Side-chain choices for a nanobody against a GCN5-related N-acetyltransferase

The target is a GCN5-related N-acetyltransferase from the Terrabacteria group, or possibly one domain of it: MLENFFDVRKKVFVEEQGVHLQNEIDQYEYNSIHIVGYIDKNSPFATARIRSINNYTGKVERLAVLKRYRGLNYGQNLMKTIEIITRENDYNELTMHAQVQAQDFYSKLGYTPHSNYFFEENIKHIIMKKFL

The starting binder is a nanobody of 123 residues: QVQLQESGGGLVQPGGSLRLSCAASGDFLSMKSVGWYRQAPGHQRELVAVKTSEGIIVYTESVKGRFTISRDNARKMVYLQMNSLKPEDTAVYYCNAAKAPPNLPSGARGRYWGQGTQVTVSS

Backbone model:
């Protein structure tokens, strides 16, 4: 049965990680660029939200890769694509509240820590940043 | 160096279709990504679609399922097929190509833009 690609965020954050549905949808949904990543015409594998937090910095939020596509280079290649998109919109920096379990993934892509650990939605996070 | 020239814009009724073309000259084959961005009056330029040489395709959610980006290396063309057009798709559409990753610190970036083509979807 083909997956409904509208559900990628819900499957990862709500169903898999236990984030409450109400907290997944917030006030920034209308002021953000929402993206869907595809491997081919009909195979959505990931979603993300890119939000401007000032004139110089973009923030990646709600980055979700479907479970069956993890452990491959798809997440890495998606992040490189997001960096291109962000730079082409004339931002100089990309940041995220990274889940600590993903810290090494972002570090290998050139992001560095910029905070102590903190909790969001009962998941441990750290702020990671990269100058573009 | 790459030069990009868009064509195929125009006036269309809601629900209609357009195919935008972007003709490239110069060193197109070395470009790591191609893309389409759009800008409506009073708004920032926004992503429409990007296709990378690694095979990743990204769309902004508002156009997914309606728009299709493609790249023809033999003809040095980038296309945007736009179906089921809506008034909110009205904008100037820009072709884009990028050679270097955004994390390179050197001044030579290899970022290229066309001059744009107007798409108007009238209600």
């Amino acid at each position: 049965m083909l997956e409904n690609f509208f559900d990628v965020r819900k499957k990862v954050f709500v169903e898999e990680q236990g984030v409450h549905l109400q907290n997944e949808i917030d006030q920034y949904e209308y002021n953000s660029i929402h993206i869907v990543g595809y491997i081919d015409k009909n195979s959505p594998f990931a979603t993300a939200r890119i939000r401007s937090i000032n004139n110089y910095t973009g923030k990646v939020e709600r980055l979700a890769v479907l479970k069956r596509y993890r452990g491959l280079n798809y997440g890495q290649n998606l992040m490189k694509t997001i960096e291109i998109i962000t730079r082409e919109n004339d931002y100089n920096e990309l940041t995220m509240h990274a889940q600590v379990q993903a810290q090494d993934f972002y570090s290998k892509l050139g992001y560095t820590p910029h905070s102590n650990y903190f909790f969001e939605e009962n998941i441990k996070h750290i702020i990671m940043k990269k100058f573009l | 160096q790459v030069q990009l020239q868009e064509s195929g814009g125009g006036l269309v009724q809601p629900g209609g279709s357009l195919r935008l073309s972007c003709a490239a000259s110069g060193d197109f084959l070395s470009m790591k990504s191609v893309g389409w961005y759009r800008q409506a009056p009073g708004h920032q330029r926004e992503l429409v679609a990007v296709k990378t040489s690694e095979g990743i395709i990204v769309y902004t959610e508002s156009v997914k399922g309606r728009f299709t980006i493609s790249r023809d290396n033999a003809r040095k063309m980038v296309y945007l097929q736009m179906n089921s057009l809506k008034p909110e798709d009205t904008a100037v559409y820009y072709c884009n190509a990028a050679k270097a990753p955004p994390n390179l610190p050197s001044g030579a970036r290899g970022r290229y833009w066309g001059q744009g083509t107007q798409v108007t979807v009238s209600s």

The site spans a strand and a helix of the target. The binder's CDR2 and adjoining framework pair, backbone to backbone, with target His34, Val36 and Tyr38. Along the helix, binder side chains cover target Thr81, Ile84 and Ile85, while CDR3 and framework residues surround target Glu88. Numbering runs sequentially along each chain and follows no antibody scheme. None of these binders has been made or assayed, so all structures and binding effects are predictions.

What happens when the binder takes two aromatic rings, p.Ser33Tyr in CDR1 and p.Ala98Tyr in CDR3? Ser33 rests against target Ile84, and Ala98 grazes target Ile84 and Glu88. Predicted binding is essentially unchanged, so the starting design remains the parent sequence, the one on which variants are built. Both tyrosines meet Ile84, and Tyr98 hydrogen-bonds to target Arg87. However, binder Arg45 loses its salt bridge to target Asp90 and binder Asn96 its hydrogen bond to Glu88, so gains and losses may cancel.

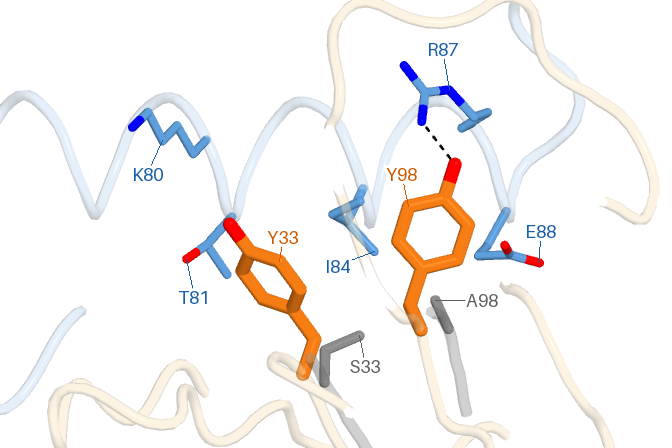
The substitutions p.Ser33Tyr and p.Ala98Tyr near target Ile84, Arg87 and Glu88, with old side chains gray, new ones orange and target residues blue. Each close-up shows one of several predicted models, with close polar atoms joined by dashes; the description keeps to bonds found in a majority of the models.

How does p.Val58Pro in CDR2 fare together with p.Asn96Gly in CDR3? Val58 lies against target Ile35, Thr81 and Ile85, and Asn96 hydrogen-bonds to target Glu88. The calculation strongly disfavors this variant and finds no reliable placement for it. Proline could distort the pairing strand, and glycine removes a hydrogen-bonding side chain, but their effects cannot be separated here.

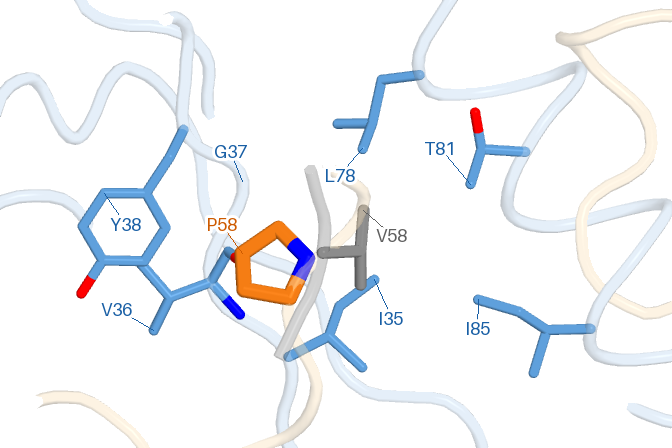
The p.Val58Pro substitution, overlaid on the parent pose near target Ile35, Thr81 and Ile85.

What does a positive charge do at binder Leu104, a CDR3 residue with no lasting target contact? With p.Leu104Arg, predicted binding is greatly reduced. The bound arrangement becomes uncertain, and the parent's contacts do not explain why.

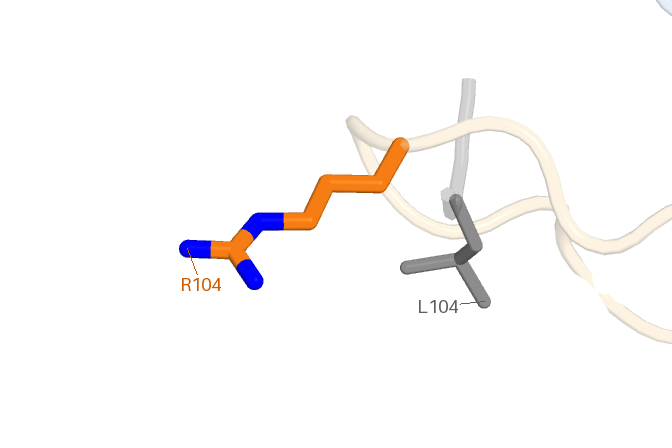
The p.Leu104Arg variant overlaid on the parent pose, with no target residue near enough to draw.

And what of p.Ala98Val, where the binder's alanine only just reaches target Ile84 and Glu88? This variant is a better predicted binder and becomes the parent sequence. Valine settles against both residues, probably because its branched side chain fills space that alanine leaves open. Elsewhere, binder Lys64 gains contact with target Val36, while binder Ser33 loses contact with Ile84.

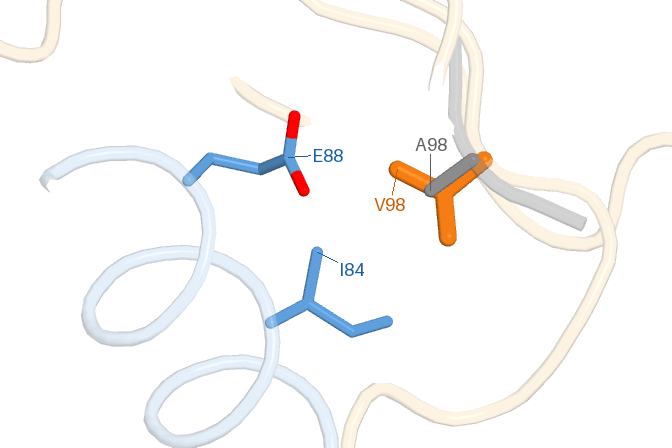
The p.Ala98Val substitution beside target Ile84 and Glu88.

Binder Tyr59 in CDR2 pairs its backbone with target Val36 and leans on target Tyr38, so what follows from p.Tyr59Arg? Predicted binding stays about level, and the parent sequence is kept. Arginine preserves both interactions and adds a hydrogen bond to the backbone of target Lys41. Losses elsewhere, including the bond from binder Thr60 to target His34, may offset that gain.

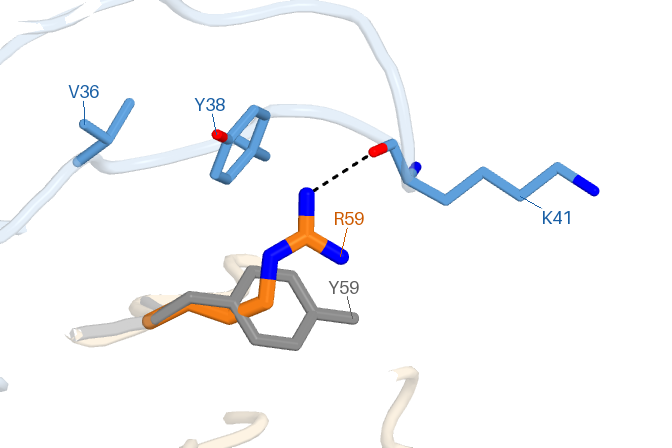
The p.Tyr59Arg substitution with target Val36, Tyr38 and Lys41.

What if the same tyrosine, next to target Val36 and Tyr38, becomes aliphatic through p.Tyr59Leu? The calculation has no real preference, and tyrosine stays. Leucine also retains the backbone bond and the contact with Tyr38, suggesting that neither requires an aromatic ring here.

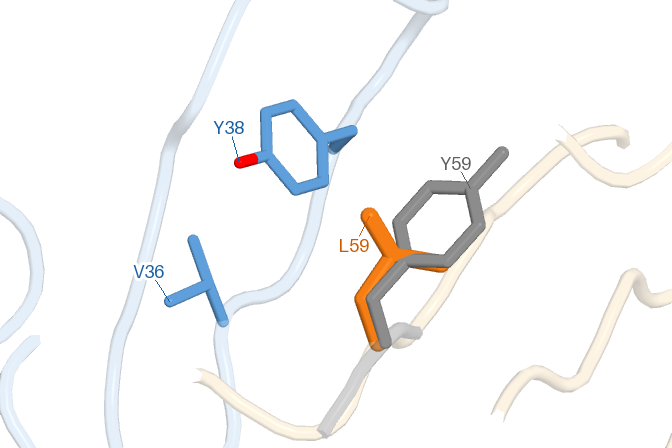
The p.Tyr59Leu substitution with target Val36 and Tyr38.

What comes of p.Ile56Ala, which shortens a CDR2 side chain lying against target Phe45 and Asn77? The variant is a far poorer predicted binder, with no dependable model of the complex. A methyl group probably cannot supply the nonpolar surface that isoleucine offers the phenylalanine ring.

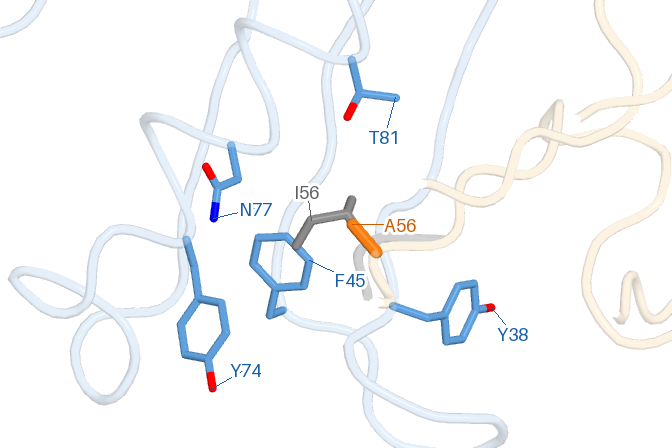
The p.Ile56Ala variant overlaid on the parent pose near target Phe45, Tyr74 and Asn77.

How do p.Ile57Met in CDR2 and p.Leu104Arg in CDR3 behave together? Ile57 shares a backbone hydrogen bond with target Tyr38, while Leu104 has no consistent partner. Predicted binding is improved, and both substitutions pass into the parent sequence. Met57 keeps the backbone bond and lays its long, flexible side chain against target Tyr38 and Asp40, whereas Arg104 merely brushes target Phe131 and Leu132. The methionine contacts are a plausible cause, but no variant isolates them. Since p.Leu104Arg alone is strongly disfavored in the starting design, its effect may depend on the surrounding sequence.

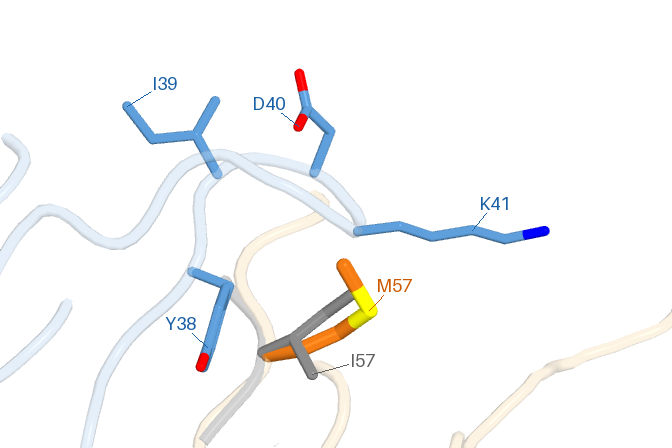
The p.Ile57Met substitution beside target Tyr38, Ile39, Asp40 and Lys41.

What happens when p.Val58Asn puts an amide where the binder's valine meets target Ile35 and Thr81? Predicted binding is sharply reduced, and the variant cannot be placed with confidence. Asparagine would probably shed water in this largely nonpolar spot without finding hydrogen bonds in return. A need for valine's shape and nonpolar character would also fit the earlier proline variant.

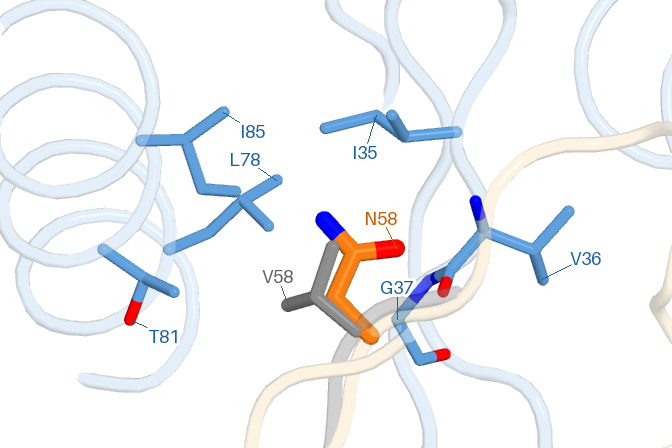
The p.Val58Asn variant overlaid on the parent pose among target Ile35, Leu78, Thr81 and Ile85.

Binder Ser106 in CDR3 hydrogen-bonds to the backbone of target Leu132, so what does p.Ser106Arg do? The variant is neither favored nor disfavored by the calculation, and serine is retained. Arginine makes no persistent target contact, which suggests that the serine's bond contributes little.

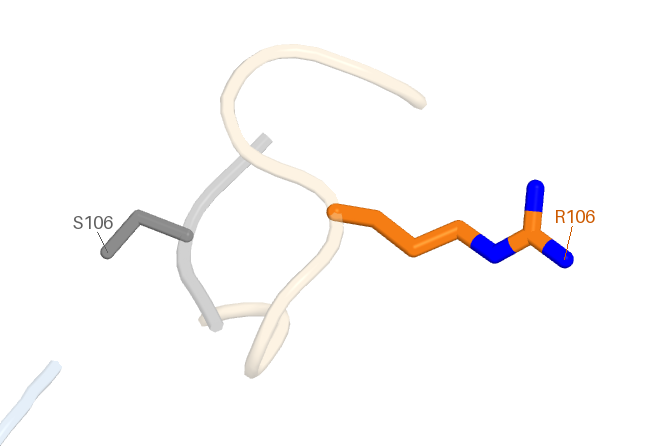
The p.Ser106Arg substitution, with the parent binder overlaid on the variant's pose and no target residue near enough to draw.

What about p.Asn103Ser, at a CDR3 residue that lightly touches target Leu132? Predicted binding is about the same, and the parent sequence stands. Serine skims target Phe131 and Leu132, while binder Thr60 and Lys64 lose their respective contacts with target His34 and Val36. Position 103 seems too peripheral for this exchange to matter much.

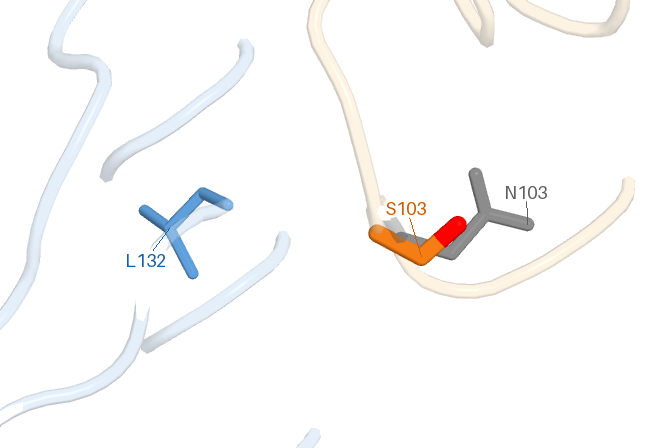
The p.Asn103Ser substitution near target Leu132.

What results when p.Ala100Leu accompanies p.Ser106Arg in CDR3? Ala100 has no regular target contact, and Ser106 bonds to the backbone of target Leu132. The variant is a comparable predicted binder, and neither substitution is kept. Leu100 scarcely reaches target Arg87 and Arg106 again finds no stable partner, so the added bulk probably stays mostly in solvent.

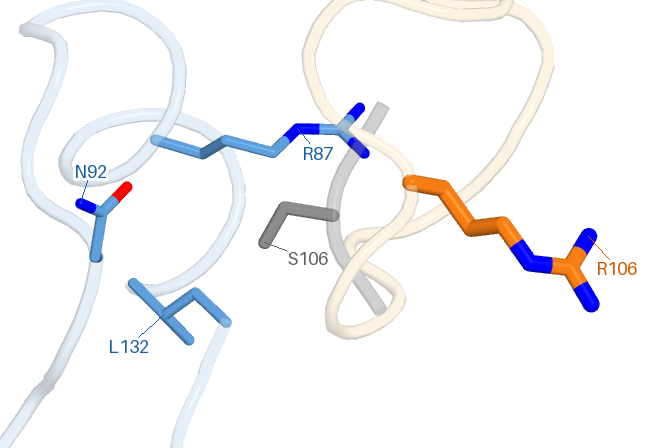
The p.Ser106Arg substitution in the double variant, with target Arg87, Asn92 and Leu132.

How does the calculation treat p.Leu29Ser, at a CDR1 leucine with no sustained target contact? It leaves predicted binding practically unchanged, and leucine remains. Serine does not engage the target either, which likely explains the indifference.

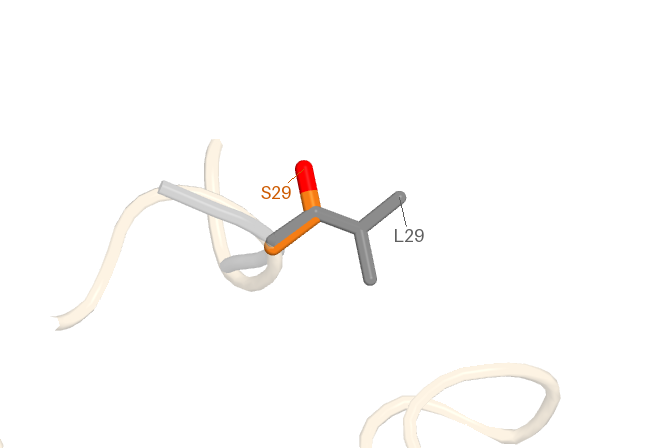
The p.Leu29Ser substitution, with no target residue close enough to show.

What is the effect of enlarging two CDR2 residues through p.Thr52Ile and p.Gly55Ala? Thr52 sits against target Thr81, and Gly55 makes glancing contact with target Tyr38 and Ile39. The pair is heavily disfavored by the calculation, and no trustworthy complex emerges. Isoleucine might crowd the helix, or alanine might strain a turn that relies on glycine's flexibility. Either or both could be responsible.

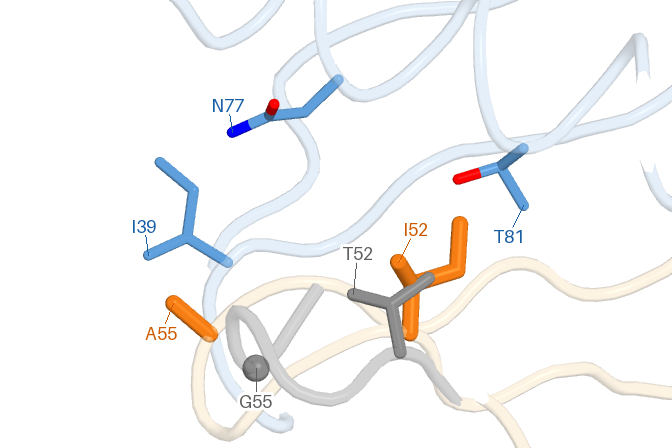
The variant carrying p.Thr52Ile and p.Gly55Ala, overlaid on the parent pose near target Ile39, Asn77 and Thr81.

And if that threonine beside target Thr81 loses its methyl group through p.Thr52Ser? Predicted binding is much as before, so threonine is kept. Serine touches Thr81 only faintly, but binder Glu54 and Ile56 gain contacts with target Asn77 and Leu78, respectively, which may compensate.

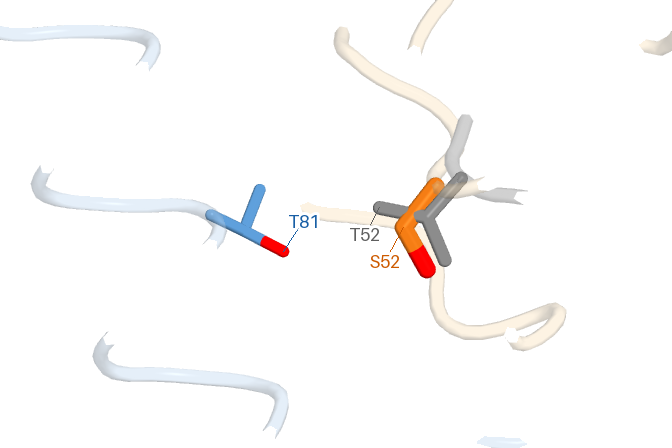
The p.Thr52Ser substitution beside target Thr81.

The best design overall carries p.Ile57Met, p.Ala98Val and p.Leu104Arg, and is a far better predicted binder than the start, with a confidently modelled interface: QVQLQESGGGLVQPGGSLRLSCAASGDFLSMKSVGWYRQAPGHQRELVAVKTSEGIMVYTESVKGRFTISRDNARKMVYLQMNSLKPEDTAVYYCNAVKAPPNRPSGARGRYWGQGTQVTVSS

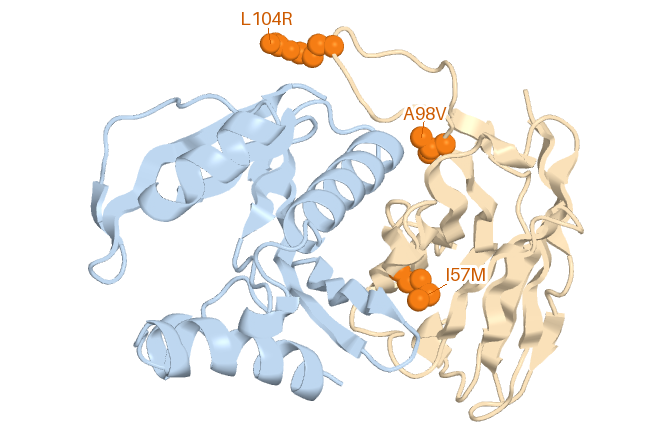
The whole final complex, with the target pale blue, the binder pale orange and the side chains that differ from the start as orange spheres.

What, then, does this target want from a binder? The predictions favor backbone pairing from binder positions 57, 59 and 61 to target Tyr38, Val36 and His34, supported by nonpolar side chains. These include binder Ile56 against target Phe45, binder Val58 against target Ile35 and Thr81, and binder Val98 against target Ile84. Methionine at binder position 57 is favored in company with Arg104, while position 59 accepts tyrosine, arginine or leucine. The final model also has binder Leu47 and Val50 covering target Ile85, and binder Tyr37, Arg45, Asn96, Arg111 and Trp113 offering rings, hydrogen bonds and positive charge around target Glu88 and Asp90, although none of these is varied alone.

The predictions argue against trimming binder position 56 to alanine or putting a polar amide at 58, and against the pairs p.Val58Pro with p.Asn96Gly and p.Thr52Ile with p.Gly55Ala. They show no gain from the substitutions tried at peripheral binder positions 29, 100, 103 and 106, and they support Arg104 only in the sequence that also carries Met57 and Val98.